Fitting a nanobody to SecA

An arginine stands on one helix of SecA, about a turn away from a pair of glutamates. With a second helix and some neighboring loops and strands, it makes up the site considered here. The target is preprotein translocase subunit SecA from Rhodanobacter, possibly just one domain of it, and the binder is a nanobody of 125 residues.

Target sequence: MGIRESDRITAGLRYVAEEVSVHRDDFRRDQHPGGSALLEGCESLGYVQRGDGESGDRYAMTAAGLRRLAHAEPAPSAED

Starting nanobody: QVQLVESGGGSVQAGGSLRLSCAASGQLSGSVIVGWFRQAPGKEREGVAALKVKPGKTYYADSVKGRFTVSLDNAKNTVYLQMNSLKPEDTALYYCAALSIDPNQSGRLFYYFYWGQGTQVTVSA

All structures and outcomes here come from computational predictions assessed at the interface, and none is measured. Residues are numbered sequentially along each chain, without an antibody numbering scheme. Every substitution is in the nanobody, and each design is compared with the parent sequence, meaning the best one so far.

Q: In the binder's CDR3, Asn104 has no steady contact and Leu109 only grazes the target's Arg14. What do N104D and L109H do?

A: The pair is predicted to improve binding and becomes the parent sequence. His109 packs against Arg14, while Asp104 still has no steady partner. Elsewhere, the binder's Ser31 gains a hydrogen bond to the target's Glu18, and its Ile101 reaches Arg14. Fuller cover of that arginine may help, though neither substitution is tested alone.

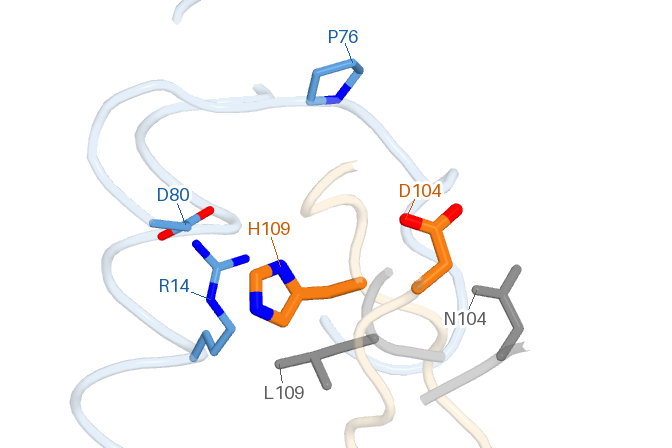
L109H and N104D near the target's Arg14, Pro76 and Asp80, with old side chains in gray, new ones in orange and target residues in blue. Each close-up shows one of several predicted models, with close polar atoms joined by dashes; the text follows the consensus of the predictions, so the two can differ.

Q: In CDR2, Lys57 forms a salt bridge with the target's Glu19, and Tyr59 lies against its Val20, Ser21 and Ala60. How do K57R and Y59F fare?

A: They bring a predicted loss, and the pose shifts. Arg57 bonds to the backbone of Glu19 instead of forming the salt bridge, and sits near the target's like-charged Arg58. Phe59 slides toward the target's Gln49, Gly51 and Asp52. The binder's Lys52 also loses its salt bridge with the target's Glu18, so weaker charge pairing is a plausible cause.

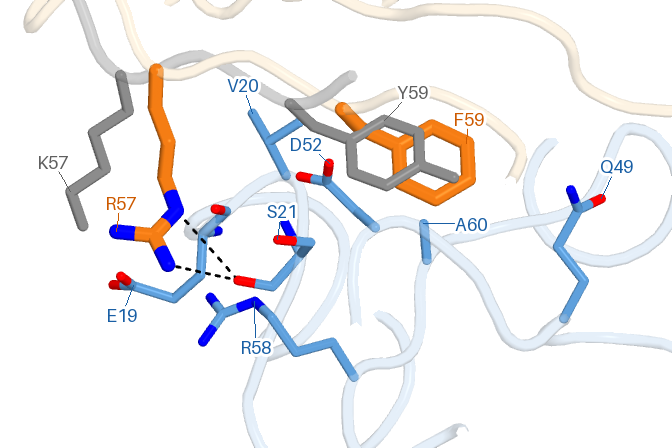
K57R and Y59F with the target's Glu19, Val20, Gln49 and Arg58.

Q: What about G30N and S31I in CDR1, K52R in CDR2 and H109R in CDR3? Gly30 has no steady contact, Ser31 and Lys52 both engage the target's Glu18, and His109 rests on its Arg14.

A: This set is predicted to be damaging, and it yields no reliable pose. Isoleucine cannot make the serine's side-chain hydrogen bond, and Arg109 would bring positive charge toward Arg14. Either could matter, but the four effects cannot be separated.

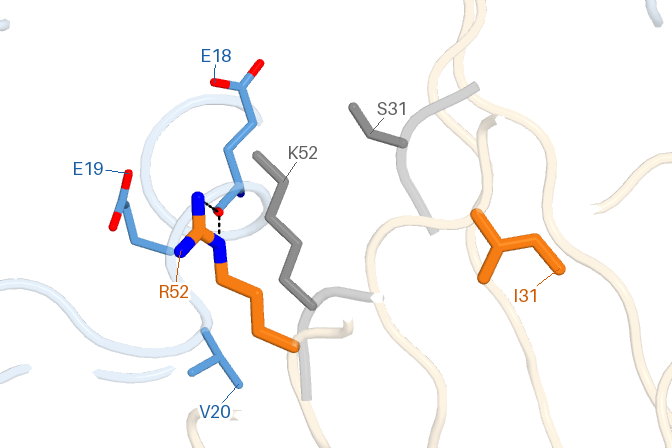
K52R and S31I beside the target's Glu18, Glu19 and Val20.

Q: Ser31 hydrogen-bonds to the target's Glu18, and Ile101 in CDR3 touches both Glu18 and Arg14. What happens with S31W and I101N?

A: They are predicted to be tolerated, with no clear gain, so the parent sequence stays. The pose moves, leaving Trp31 without a steady contact and Asn101 bonded to the backbone of the target's Pro76. New contacts, including the binder's Phe37 on the target's Thr62, may offset those lost.

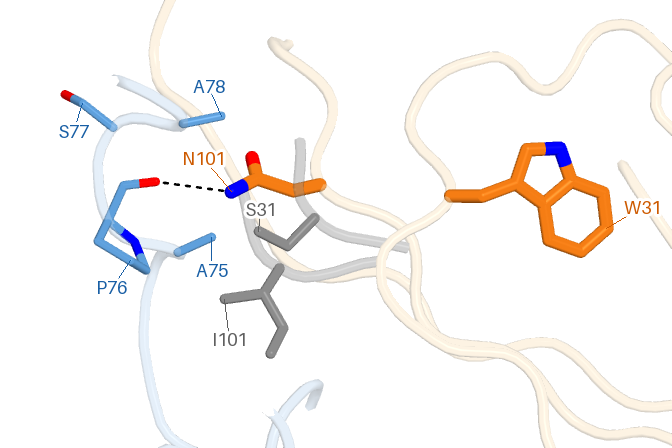
S31W and I101N near the target's Ala75, Pro76 and Ser77, with the old binder laid onto the new pose.

Q: Next come Y59V, L99N, I101G and R108N. Tyr59 covers the target's Val20, Ser21 and Ala60, while in CDR3 Leu99 meets its Leu66, Ile101 its Arg14 and Glu18, and Arg108 its Pro74 and Ala75. What is the result?

A: A large predicted loss follows, with no dependable model of the complex. Four packing side chains become smaller or more polar at once, which probably removes too much contact surface.

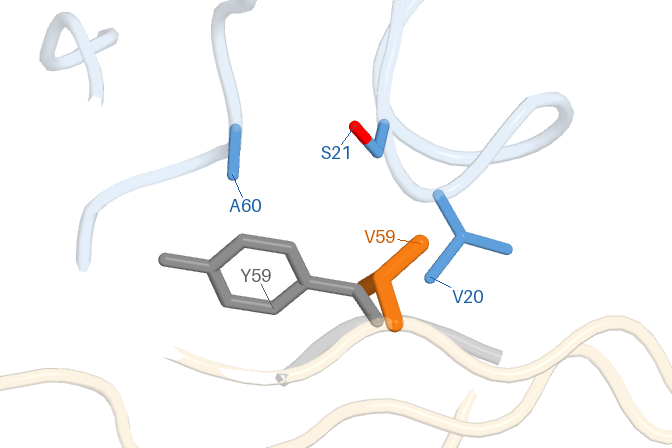
Y59V by the target's Val20, Ser21 and Ala60, with the variant laid onto the earlier pose.

Q: In CDR3, Tyr111 hydrogen-bonds to the target's Arg14 and packs against it, Thr10, Leu69, Ala70 and Ala72. Phe113 lies on the target's Leu66 and Ala70. How do Y111F and F113L compare?

A: Together they are predicted to be strongly advantageous, and both are carried forward. Phe111 gives up the hydrogen bond but keeps Thr10, Arg14 and Leu69, and Leu113 adds the target's Arg67 to its contacts. The framework's Phe37 and Trp115 gain packing on the target's Thr62 and Ala63, respectively. Slightly smaller nonpolar side chains may let the binder settle closer to the helix.

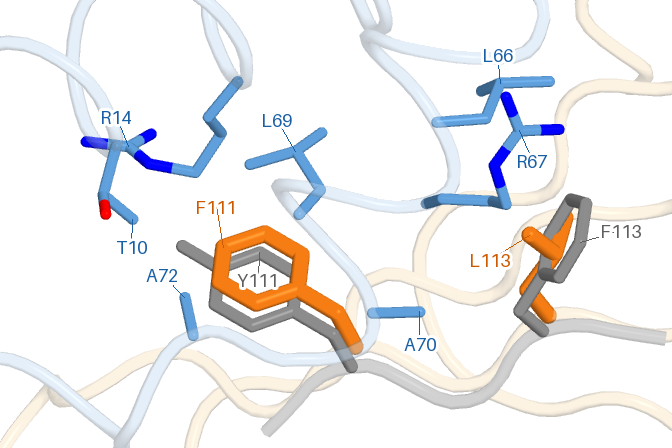
Y111F and F113L against the target's Thr10, Arg14, Leu66, Arg67 and Leu69.

Q: Tyr59 now spans the target's Val20, Ser21, Gly51, Asp52 and Ala60 and hydrogen-bonds to its Gln49. Arg108 lies along the target's Pro74, Ala75 and Pro76. What do Y59N and R108Y change?

A: Predicted binding is about the same, and the pair is set aside. Asn59 keeps only Val20 and Ser21, and Tyr108 only Pro74. The framework's Asp62 and Lys65 gain hydrogen bonds to the target's Ser55, perhaps making up the difference.

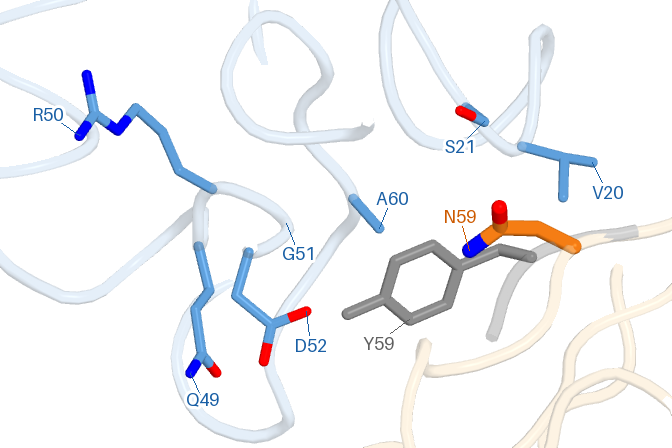
Y59N among the target's Val20, Ser21, Gln49, Asp52 and Ala60.

Q: Phe111 packs against the target's Thr10, Arg14 and Leu69, and Leu113 against its Leu66, Arg67 and Ala70. How does the interface respond to F111E and L113Y?

A: The pair is predicted to impair binding severely, and no convincing pose emerges. Glutamate might seem a match for Arg14, but it would put a charge beside Leu69 where a ring used to pack. Tyrosine also adds bulk and a polar group at 113.

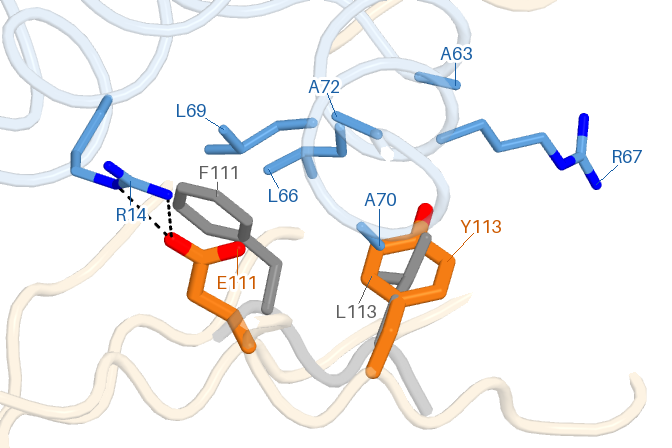
F111E and L113Y near the target's Arg14, Leu66, Leu69 and Ala70.

Q: What follows from Y59D and G107L? Tyr59 touches the target's Val20 and Asp52, among others, and Gly107 in CDR3 makes a backbone hydrogen bond with its Ser77.

A: The predicted loss is large, and the binder's placement becomes uncertain. Asparagine at 59 is tolerated in an earlier design, so losing the ring seems an insufficient explanation. Asp59 may be repelled by Asp52, or leucine may disrupt a loop shape that glycine permits.

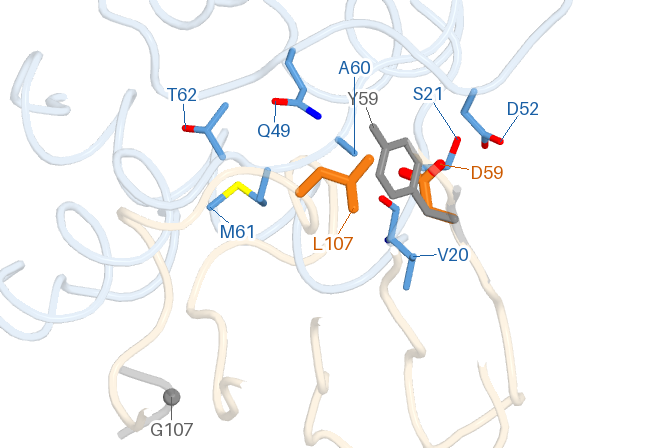
Y59D and G107L, laid onto the earlier pose, with the target's Val20, Gln49 and Asp52.

Q: Ile33 in CDR1 rests on the target's Ala17, and Phe111 on its Thr10, Arg14 and Leu69. What is the effect of I33R and F111D?

A: They are predicted to be very damaging, with no trustworthy pose. Both put charges in place of nonpolar packing. The result agrees with the F111E design in suggesting that 111 is a poor place for an acid, although each has an accompanying substitution.

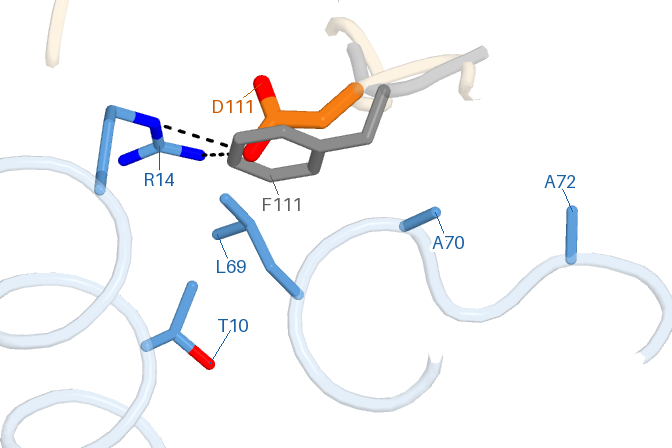
F111D with the target's Thr10, Arg14 and Leu69.

Q: What if Y59N and R108Y are combined with S31R and P103V? Tyr59 covers the patch around the target's Val20, Arg108 follows its Pro74 to Pro76, Ser31 bonds to its Glu18, and Pro103 in CDR3 has no steady contact.

A: This combination is a predicted gain, and all four enter the parent sequence. Arg31 forms a salt bridge with Glu18, Asn59 holds Val20 and Ser21, and Tyr108 lies along Pro74, Ala75 and Pro76. Val103 has no steady partner. Since Y59N and R108Y alone are neutral, the gain appears to need the added pair. The salt bridge is the most visible reason, but valine could act through loop shape.

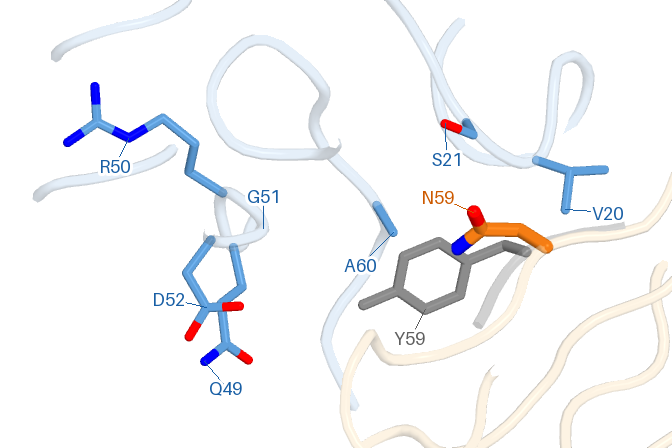
Y59N beside the target's Val20, Ser21, Gln49 and Asp52.

Q: Ala50 in CDR2 just brushes the target's Val20, and Leu99 packs against its Leu66. What comes of A50W and L99P?

A: Binding is predicted to be badly impaired, and the model finds no clear pose. Tryptophan may be too large for the space, and proline could distort the base of CDR3.

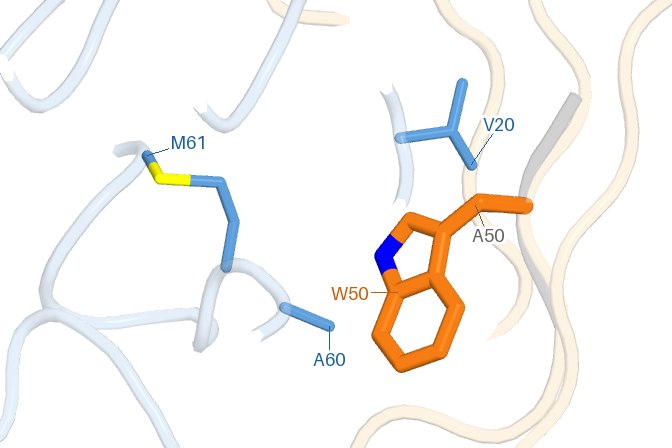
A50W near the target's Val20, Ala60 and Met61, with the variant laid onto the earlier pose.

Q: With the same Ala50 near the target's Val20 and Leu99 on its Leu66, how do A50L and L99I fare?

A: These also give a large predicted loss. Leu50 packs against Val20 and Ile99 keeps Leu66, so the local contacts do not explain it. Elsewhere, the binder's Ile33 leaves the target's Ala17 and Glu18, and its Phe37 leaves the target's Thr62. Extra bulk or altered branching may disturb how the surfaces meet.

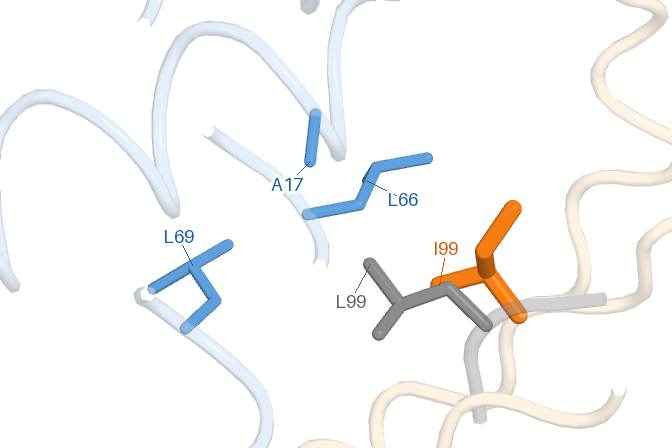
L99I with the target's Ala17, Leu66 and Leu69.

Q: Leu51 in CDR2 has only a glancing contact with the target's Val20, while Ile101 lies on its Arg14 and Glu18. What do L51I and I101G do?

A: The pair is predicted to be highly damaging and leaves the pose unresolved. Asparagine at 101 is tolerated in an earlier design, so isoleucine itself may be dispensable. Glycine removes the side chain entirely and could loosen the loop, though L51I may contribute too.

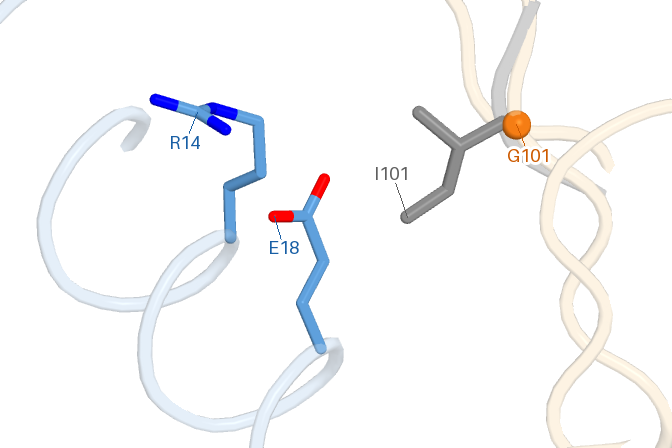
I101G next to the target's Arg14 and Glu18.

Q: Lys52 forms a salt bridge with the target's Glu18, and Phe111 sits on its Thr10, Arg14 and Leu69. How do K52R and F111W perform?

A: The outcome is a large predicted loss. Trp111 extends to the target's Ala72 and Pro74 and bonds to the backbone of Leu69, while Arg52 moves its salt bridge to the target's Glu19. Meanwhile the framework loses its hydrogen bonds to the target's Ser55 and its packing on Thr62. The larger side chains may win local contacts at the expense of overall fit.

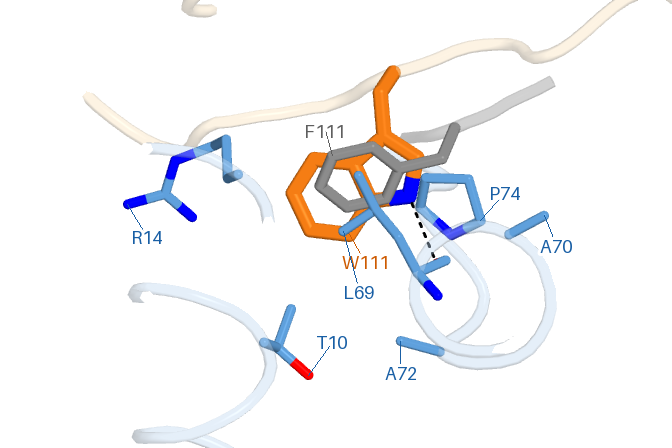
F111W among the target's Thr10, Arg14, Leu69, Ala72 and Pro74.

Q: Thr58 in CDR2 skims the target's Val20, and His109 packs against its Arg14 and Ser77. What happens with T58E and H109D?

A: They are predicted to be advantageous and join the parent sequence. Asp109 forms a salt bridge with Arg14, a hydrogen bond with Ser77 and a backbone bond with the target's Ala75. Glu58 remains peripheral. The contacts point to Asp109, which seems to link the target's helix and loop, although it is not tested alone.

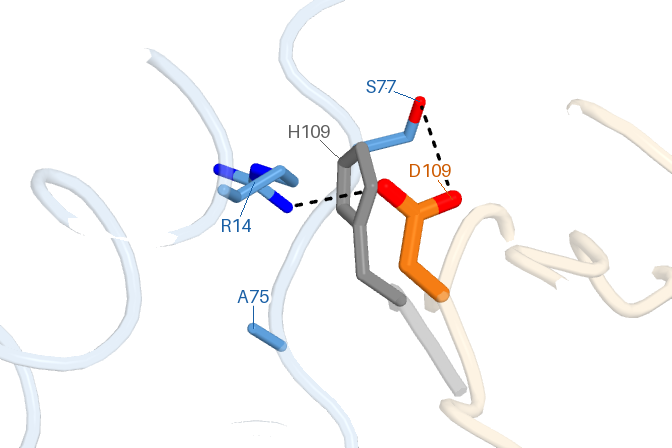
H109D with the target's Arg14, Ala75 and Ser77.

Q: Ile33 touches the target's Ala17 and Glu18, and Leu113 its Leu66, Arg67 and Ala70. What is the effect of I33F and L113V?

A: They are predicted to impair binding. Phe33 keeps Ala17 and reaches the target's Val20, Met61 and Leu66, but leaves Glu18. Val113 retains only Ala70, suggesting that it is too short to cover the helix.

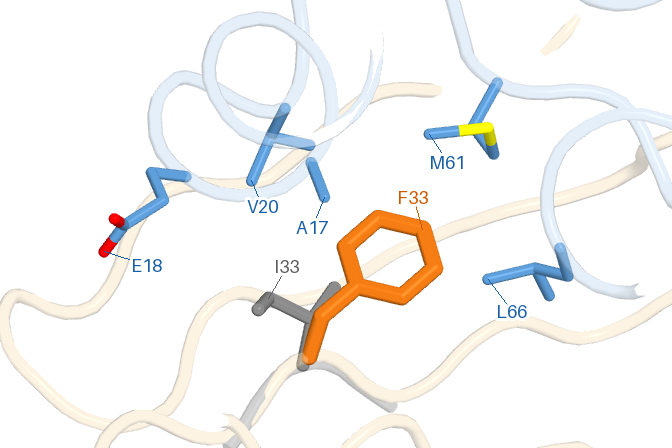
I33F among the target's Ala17, Glu18, Val20, Met61 and Leu66.

The best design overall is therefore the one that adds T58E and H109D. Relative to the start it carries S31R, T58E, Y59N, P103V, N104D, R108Y, L109D, Y111F and F113L, for a large predicted gain and a confidently modelled interface.

Final nanobody: QVQLVESGGGSVQAGGSLRLSCAASGQLSGRVIVGWFRQAPGKEREGVAALKVKPGKENYADSVKGRFTVSLDNAKNTVYLQMNSLKPEDTALYYCAALSIDVDQSGYDFFYLYWGQGTQVTVSA

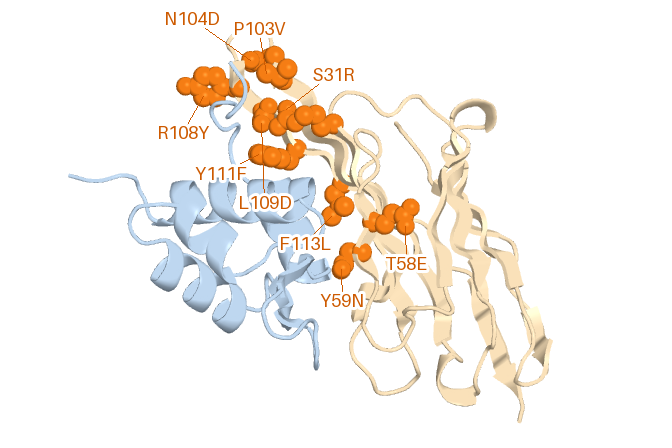
The final complex, with the target in pale blue, the binder in pale orange and side chains that differ from the start as orange spheres.

For this target, the predictions favor closely fitted nonpolar side chains. The binder's Phe111 covers the target's Thr10, Arg14 and Leu69, while its Leu99, Leu113, Phe37 and Trp115 line the target helix that includes Ala63 and Leu66. Ile33 on the binder meets the target's Ala17.

Around this core, they favor matched charges: binder Arg31 and Lys52 for the target's Glu18, Lys57 for its Glu19, and Asp109 for its Arg14. The binder's Gly107, Tyr108 and Phe110 follow the target loop from Pro74 to Ser77, and its Asp62 and Lys65 hydrogen-bond to the target's Ser55.

The predictions disfavor designs with an acid at binder position 59 or 111, tryptophan at 111, extra bulk at 50, replacements for Leu99, glycine at 101, valine or tyrosine at 113, or arginine in place of Lys52 or Lys57. Each of these appears only alongside other substitutions, so they are cautions that still need testing one at a time.